Designing a minibinder against the sporulation protein YabP

A tyrosine near the end of a target strand is the landmark of this site, which offers a binder both exposed backbone for strand pairing and nonpolar side chains to lean against. The target is the sporulation protein YabP from a Clostridiales bacterium, and the binder has 71 residues. Nothing here was measured: the structures and the effects on binding are all computational predictions.

Target sequence: MNAERSRPEARKTHECAIRHREHIDITGVREVTSFDDGAVLLVTDCGDLTLEGDGLRVGTLDTDKGIISVDGKINALYYTDSIKKGRRGFFSRDKD

Starting binder sequence: PPPLRLRRRFVIDLTQPLTNADGVTVSLDGDTYRIRRMNVDYDEGVLRAEIEDADGNIYPQEFPPEYELEQ

That tyrosine is the target's Y79. The binder's first strand runs along target L77 to D81, with backbone hydrogen bonds from F10 and I12. Its fourth strand pairs with target C16 and I18 through I35 and Y33. Binder L14 nestles among target I18, R21, I74 and N75, while binder M38 and L47 lie against Y79. Each trial modifies the current lead, initially this design, and is compared with it.

Trial 1 is L14R/T15D/T32E/E70I, and per the model, binding moves sharply downward. No reliable complex emerges, so the new contacts are unknown. Arginine puts a charge where L14 meets the target isoleucines, a plausible cause. However, the threonines resting on target N75 and R19 also change, as does the peripheral E70, so the blame cannot be assigned.

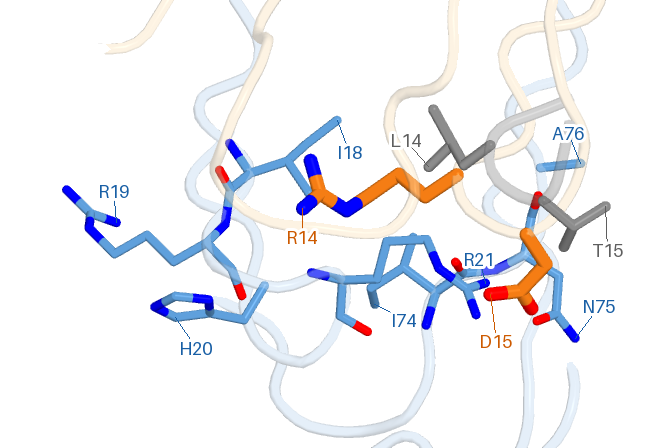
L14R and T15D are laid onto the earlier pose near target I18, R21, I74 and N75, with old side chains gray, new ones orange and target residues blue. The close-ups each come from a single predicted structure, whose polar contacts are dashed; the text follows the consensus of the predictions, so the two can differ.

In trial 2, swapping in F10W/V40I is predicted to leave the binder about as good as before. Tryptophan keeps the backbone bond to target Y79, and its larger ring adds packing against Y79 and D81. Binder Y42 also reaches D81, while I40 only grazes the target. The extra contact brings no clear benefit, and the starting design remains the current lead.

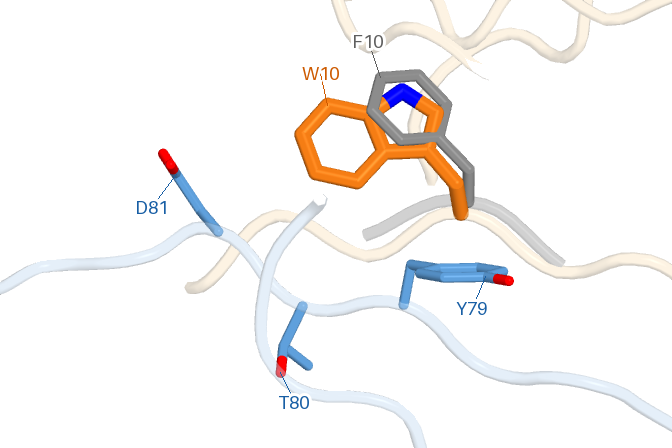
F10W is shown beside target Y79, T80 and D81.

Trial 3 tests F10W/D31P/V40I/Q61Y, which is predicted to bind better than the current lead. W10 and Y42 behave as in trial 2, I40 now rests on target C46, and binder L14 adds contact with target A76. P31 lacks the backbone bond that D31 makes to target H20, and Y61 has no lasting target contact. D31P and Q61Y are what distinguish this variant from the previous one; proline may stiffen its loop, but neither is tested alone. All four substitutions are carried forward.

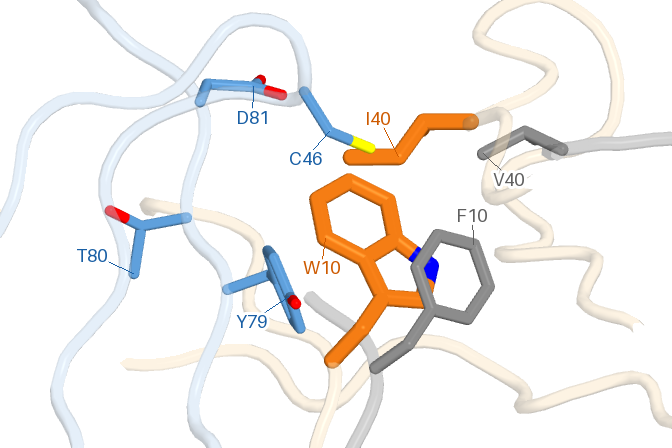
F10W and V40I are shown with target C46, Y79, T80 and D81.

With R7E/W10V/D29A/R34Y in trial 4, modelled binding falls steeply. The model cannot place this binder with any certainty. In the current lead, R7, W10, D29 and R34 touch target T80, Y79, R21 and A17, respectively. Valine offers much less surface than tryptophan, and R7E brings negative charge toward target D81, so several losses may add up.

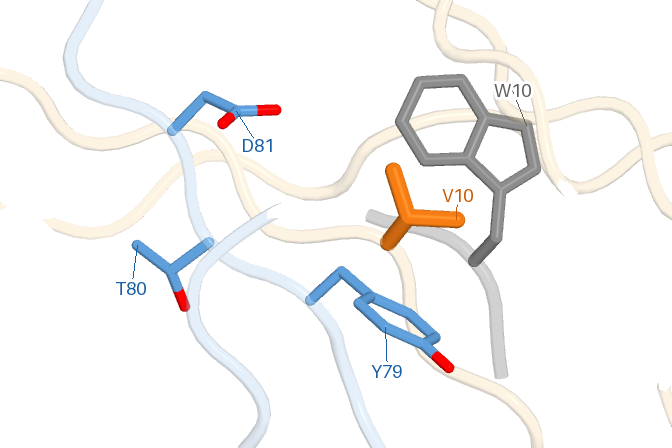
W10V is shown near target Y79, T80 and D81.

Trial 5 swaps in R8H/P31H/M38F/L47F, giving what is expected to be a much weaker binder, again without a dependable pose. Histidine is shorter than arginine and mostly uncharged, a poor stand-in for the salt bridge to target D81. Rigid phenylalanines replace both M38 and L47 beside target Y79 and may crowd it, while the loop near target H20 loses its proline.

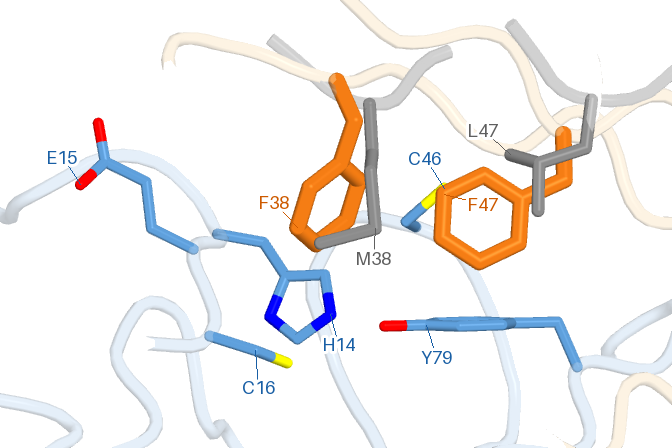
M38F and L47F are laid onto the earlier pose near target H14, E15 and Y79.

Next to the current lead, the T15S/P31R/T32S/I40T variant of trial 6 is predicted to bind far worse. No trustworthy arrangement is found. The serines each remove a methyl group from residues touching target N75 and R19, and threonine makes the contact with target C46 more polar. P31R also places positive charge near target R19, which could be repulsive.

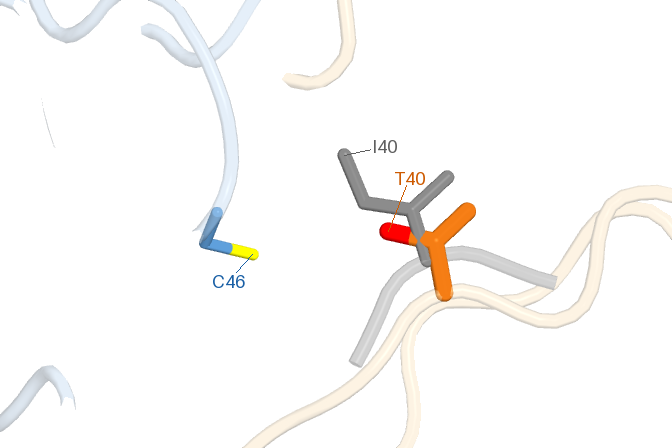
I40T is laid onto the earlier pose beside target C46.

Trial 7 introduces D22A/P60L, and computed binding moves neither up nor down to any real extent. Neither position holds a contact with the target before or after. Binder I40 slips off target C46 at no evident cost, suggesting that this contact is minor. The pair is not kept.

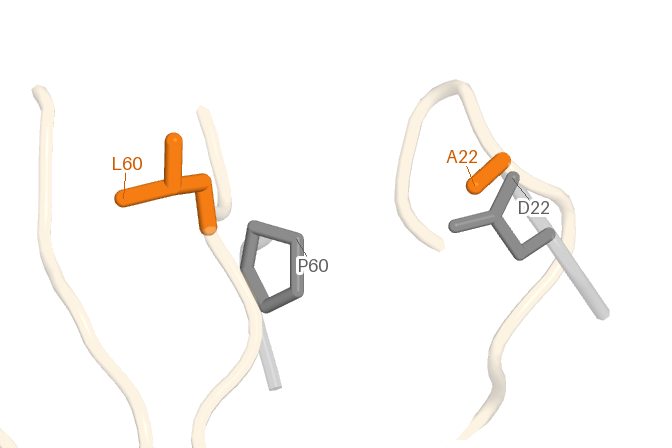
D22A and P60L are shown with no target residue close enough to draw.

Swapping in I12Y/G30A/R34K/M38L for trial 8 is expected to weaken binding greatly. The complex can no longer be placed reliably. Tyrosine may be too bulky where I12 meets target L77, and alanine may resist the loop shape in which G30 hydrogen-bonds to target H20. The residues lying on target A17 and Y79 change too, so no single cause stands out.

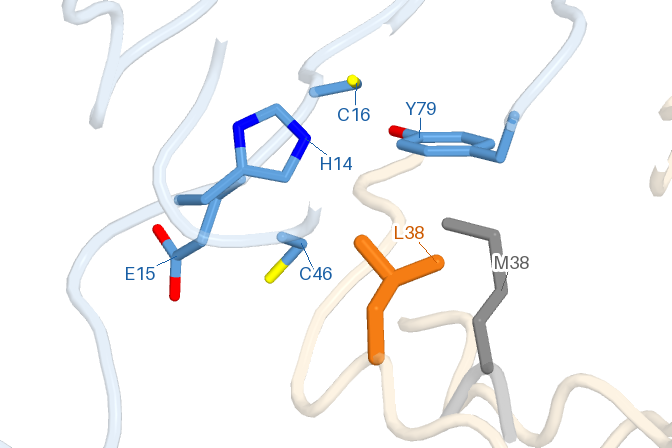
M38L is shown near target H14, E15 and Y79.

In trial 9, the V46T/P60L variant is predicted to bind about as well as the current lead. Both positions stay clear of the target, and binder I40 again lets go of target C46. Threonine has nearly the shape of valine, which may be why it is tolerated. The current lead is unchanged.

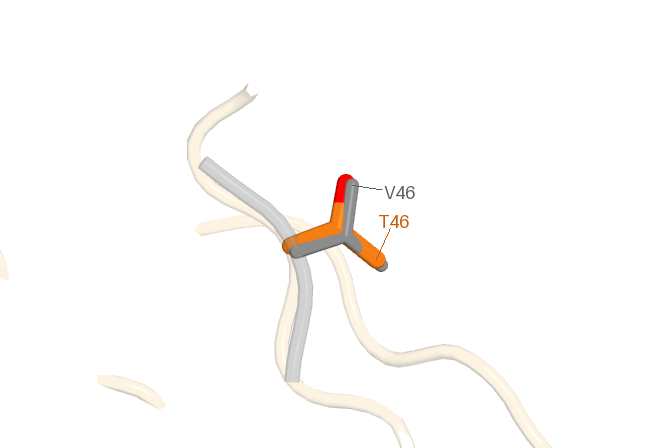
V46T is shown with no target residue within drawing range.

Trial 10 is R5N/R34N, and per the model, binding stays roughly level. Position 5 makes no sustained target contact either way. N34 trades the arginine's packing on target A17 for a hydrogen bond to target E15, apparently an even exchange. Position 34 thus seems not to require arginine, although the variant is not adopted.

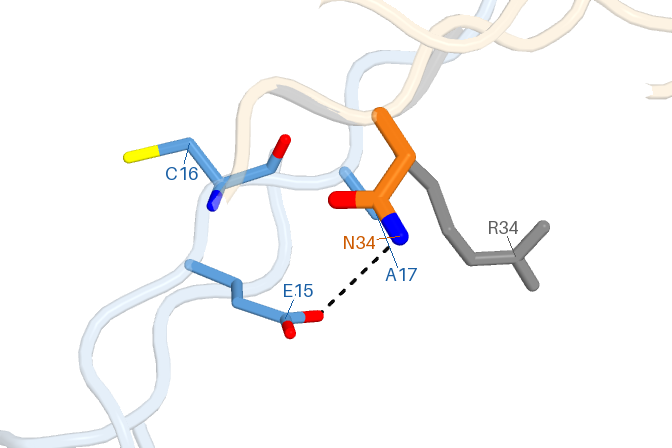
R34N is shown beside target E15, C16 and A17.

W10S/T32Q/I35L/R37T, in trial 11, leaves a far weaker binder by prediction, with no credible pose. Serine removes the ring lying on target Y79. T32 and I35, which touch target R19 and I18, lose the branching near the backbone that favors strands, while R37 only brushes target H14 to begin with. Disturbing both paired strands at once may be too much.

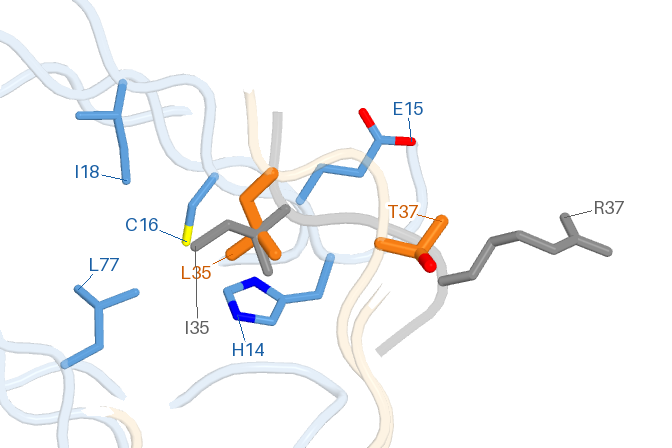
I35L and R37T are laid onto the earlier pose near target H14, C16, I18 and L77.

Trial 12 tests R34I/I35W/N39I/D43Y, which is predicted to bind worse than the current lead. I34 still rests on target A17, and W35 keeps its backbone bond while covering target C16 as well as I18. Positions 39 and 43 contribute little contact. Binder R36 gains a salt bridge to target E15, but binder M38 loses its hold on that residue. The large tryptophan may nudge its neighbors, though these contacts do not clearly explain the decline.

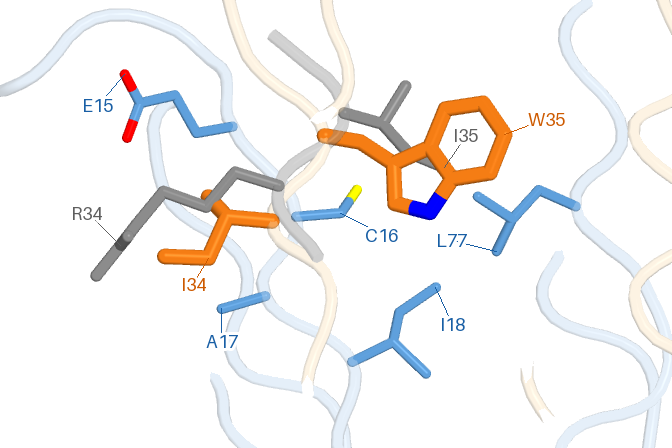
I35W and R34I are shown with target E15, C16, A17 and I18.

With L18V/D22A/P60L/P65E in trial 13, modelled binding moves upward. None of these binder positions maintains a target contact. Elsewhere, binder Y33 settles onto target I18, while L14 leaves target A76 and G30 loses one of its bonds to target H20. Since D22A/P60L was neutral in trial 7, L18V or P65E probably contributes, perhaps through the binder's own fold. This variant becomes the current lead.

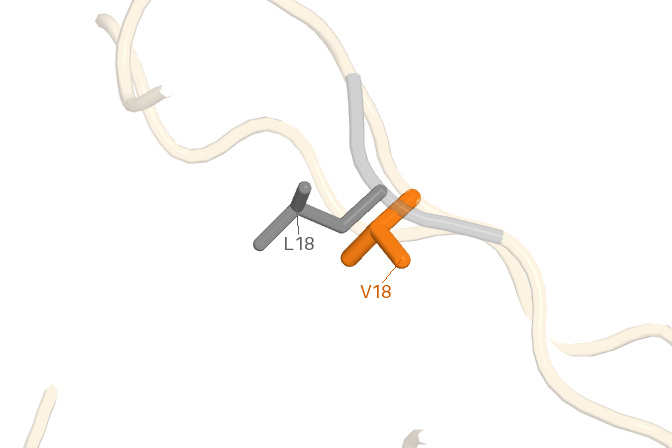
L18V is shown with no target residue near enough to draw.

Swapping in V11Q/L14Q/L28E/D29P for trial 14 is predicted to leave a much poorer binder, which the model cannot dock convincingly. Polar glutamines replace the valine on target Y78 and the leucine among target I18 and I74. Proline cannot form the salt bridge that D29 now makes to target R21, which L28 merely skims. As in trial 1, a polar residue at 14 accompanies a large loss, but in the company of other changes.

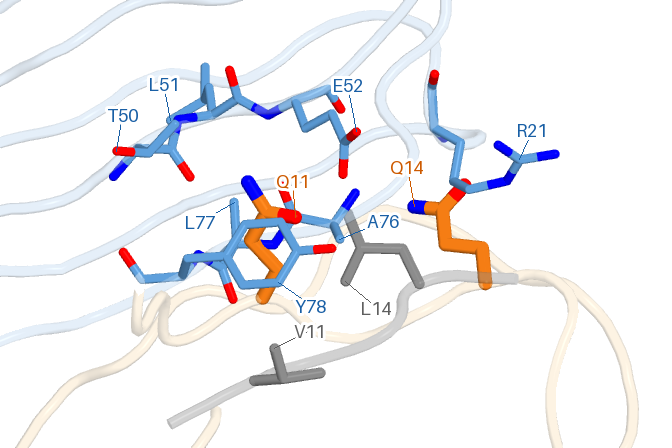
L14Q and V11Q are laid onto the earlier pose near target R21, A76, L77 and Y78.

The N39D/E44G variant of trial 15 is expected to bind about equally well. Neither position engages the target before or after, and the net charge is preserved, consistent with the flat result. Neither substitution is retained.

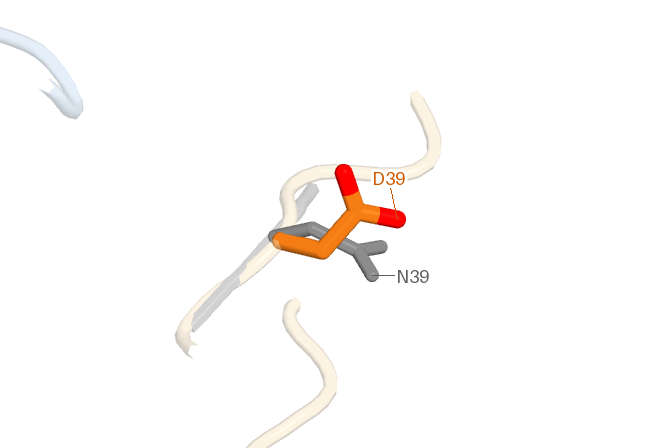
N39D is shown with no target residue close enough to include.

Trial 16 introduces V46T/E70L, and computed binding rises. Neither residue has a persistent target contact, so the interface offers no explanation. V46T was neutral alongside P60L in trial 9, which hints at E70L, but that comparison used an earlier lead. Both substitutions are carried forward.

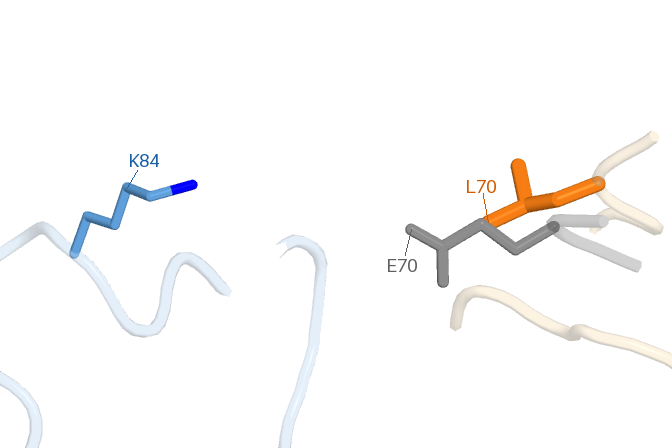
E70L is shown near target K84.

In trial 17, R8F/M38L is expected to make the binder far weaker. No dependable complex is obtained. Phenylalanine cannot form the salt bridge to target D81, and branched leucine may not reach across target H14, E15 and Y79 as the long, flexible methionine does. Either or both could be responsible.

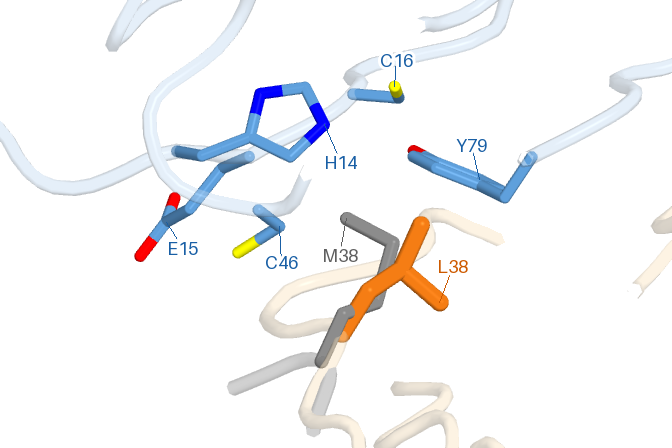
M38L is laid onto the earlier pose near target H14, E15 and Y79.

Trial 18 is Y33Q/M38T, predicted to bind worse than the current lead. Q33 keeps the backbone bond to target I18 but loses the side-chain packing, and the short T38 loses methionine's contacts altogether. Binder D29 exchanges its salt bridge to target R21 for simple packing, and binder P31 loses the backbone bond to target H20 that it has in the current lead. Binder L14 gains contact with target A76 and L77, apparently too little to compensate. The current lead stands.

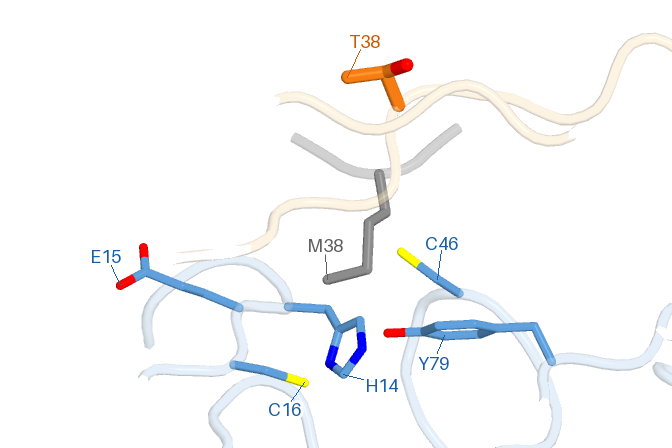
M38T is shown near target H14, E15 and Y79.

The best design overall comes from trial 16 and carries F10W/L18V/D22A/D31P/V40I/V46T/P60L/Q61Y/P65E/E70L. It is predicted to bind far better than the start, and the model is confident of its interface.

Final binder sequence: PPPLRLRRRWVIDLTQPVTNAAGVTVSLDGPTYRIRRMNIDYDEGTLRAEIEDADGNIYLYEFPEEYELLQ

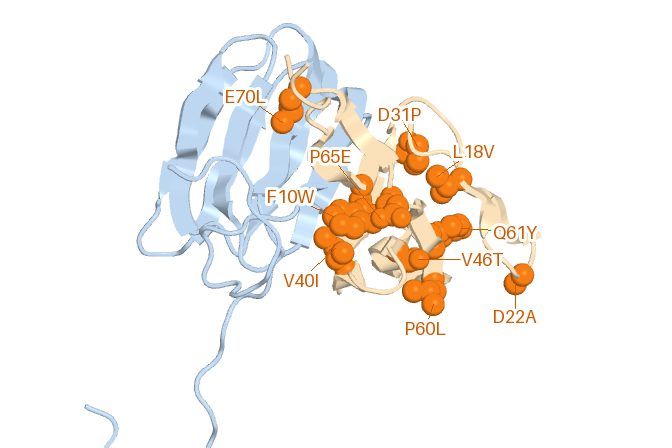
The whole final complex shows the target in pale blue and the binder in pale orange, with side chains that differ from the start as orange spheres.

The predictions favor a binder that pairs with both target strands: positions 10 and 12 with target Y79 and L77, and positions 33 and 35 with target I18 and C16. Around Y79 they favor an aromatic residue at 10, leucine at 47 and methionine at 38; every variant replacing that methionine fares worse, though none changes it alone. Around target I18 they favor L14, Y33 and I35, with I12 and V11 covering target L77 and Y78. At the edges, the favored design pairs R8 with target D81 and D29 with target R21, and keeps G30 beside target H20. Position 34 accepts arginine or asparagine facing target E15.

The predictions disfavor variants with polar residues at 14, small ones at 10, bulky aromatics at 12, 35 or 38, or no arginine at 8, although all of this evidence comes from combined substitutions. They favor preserving the interface core while exploring positions outside it, since every predicted improvement includes substitutions with no lasting target contact.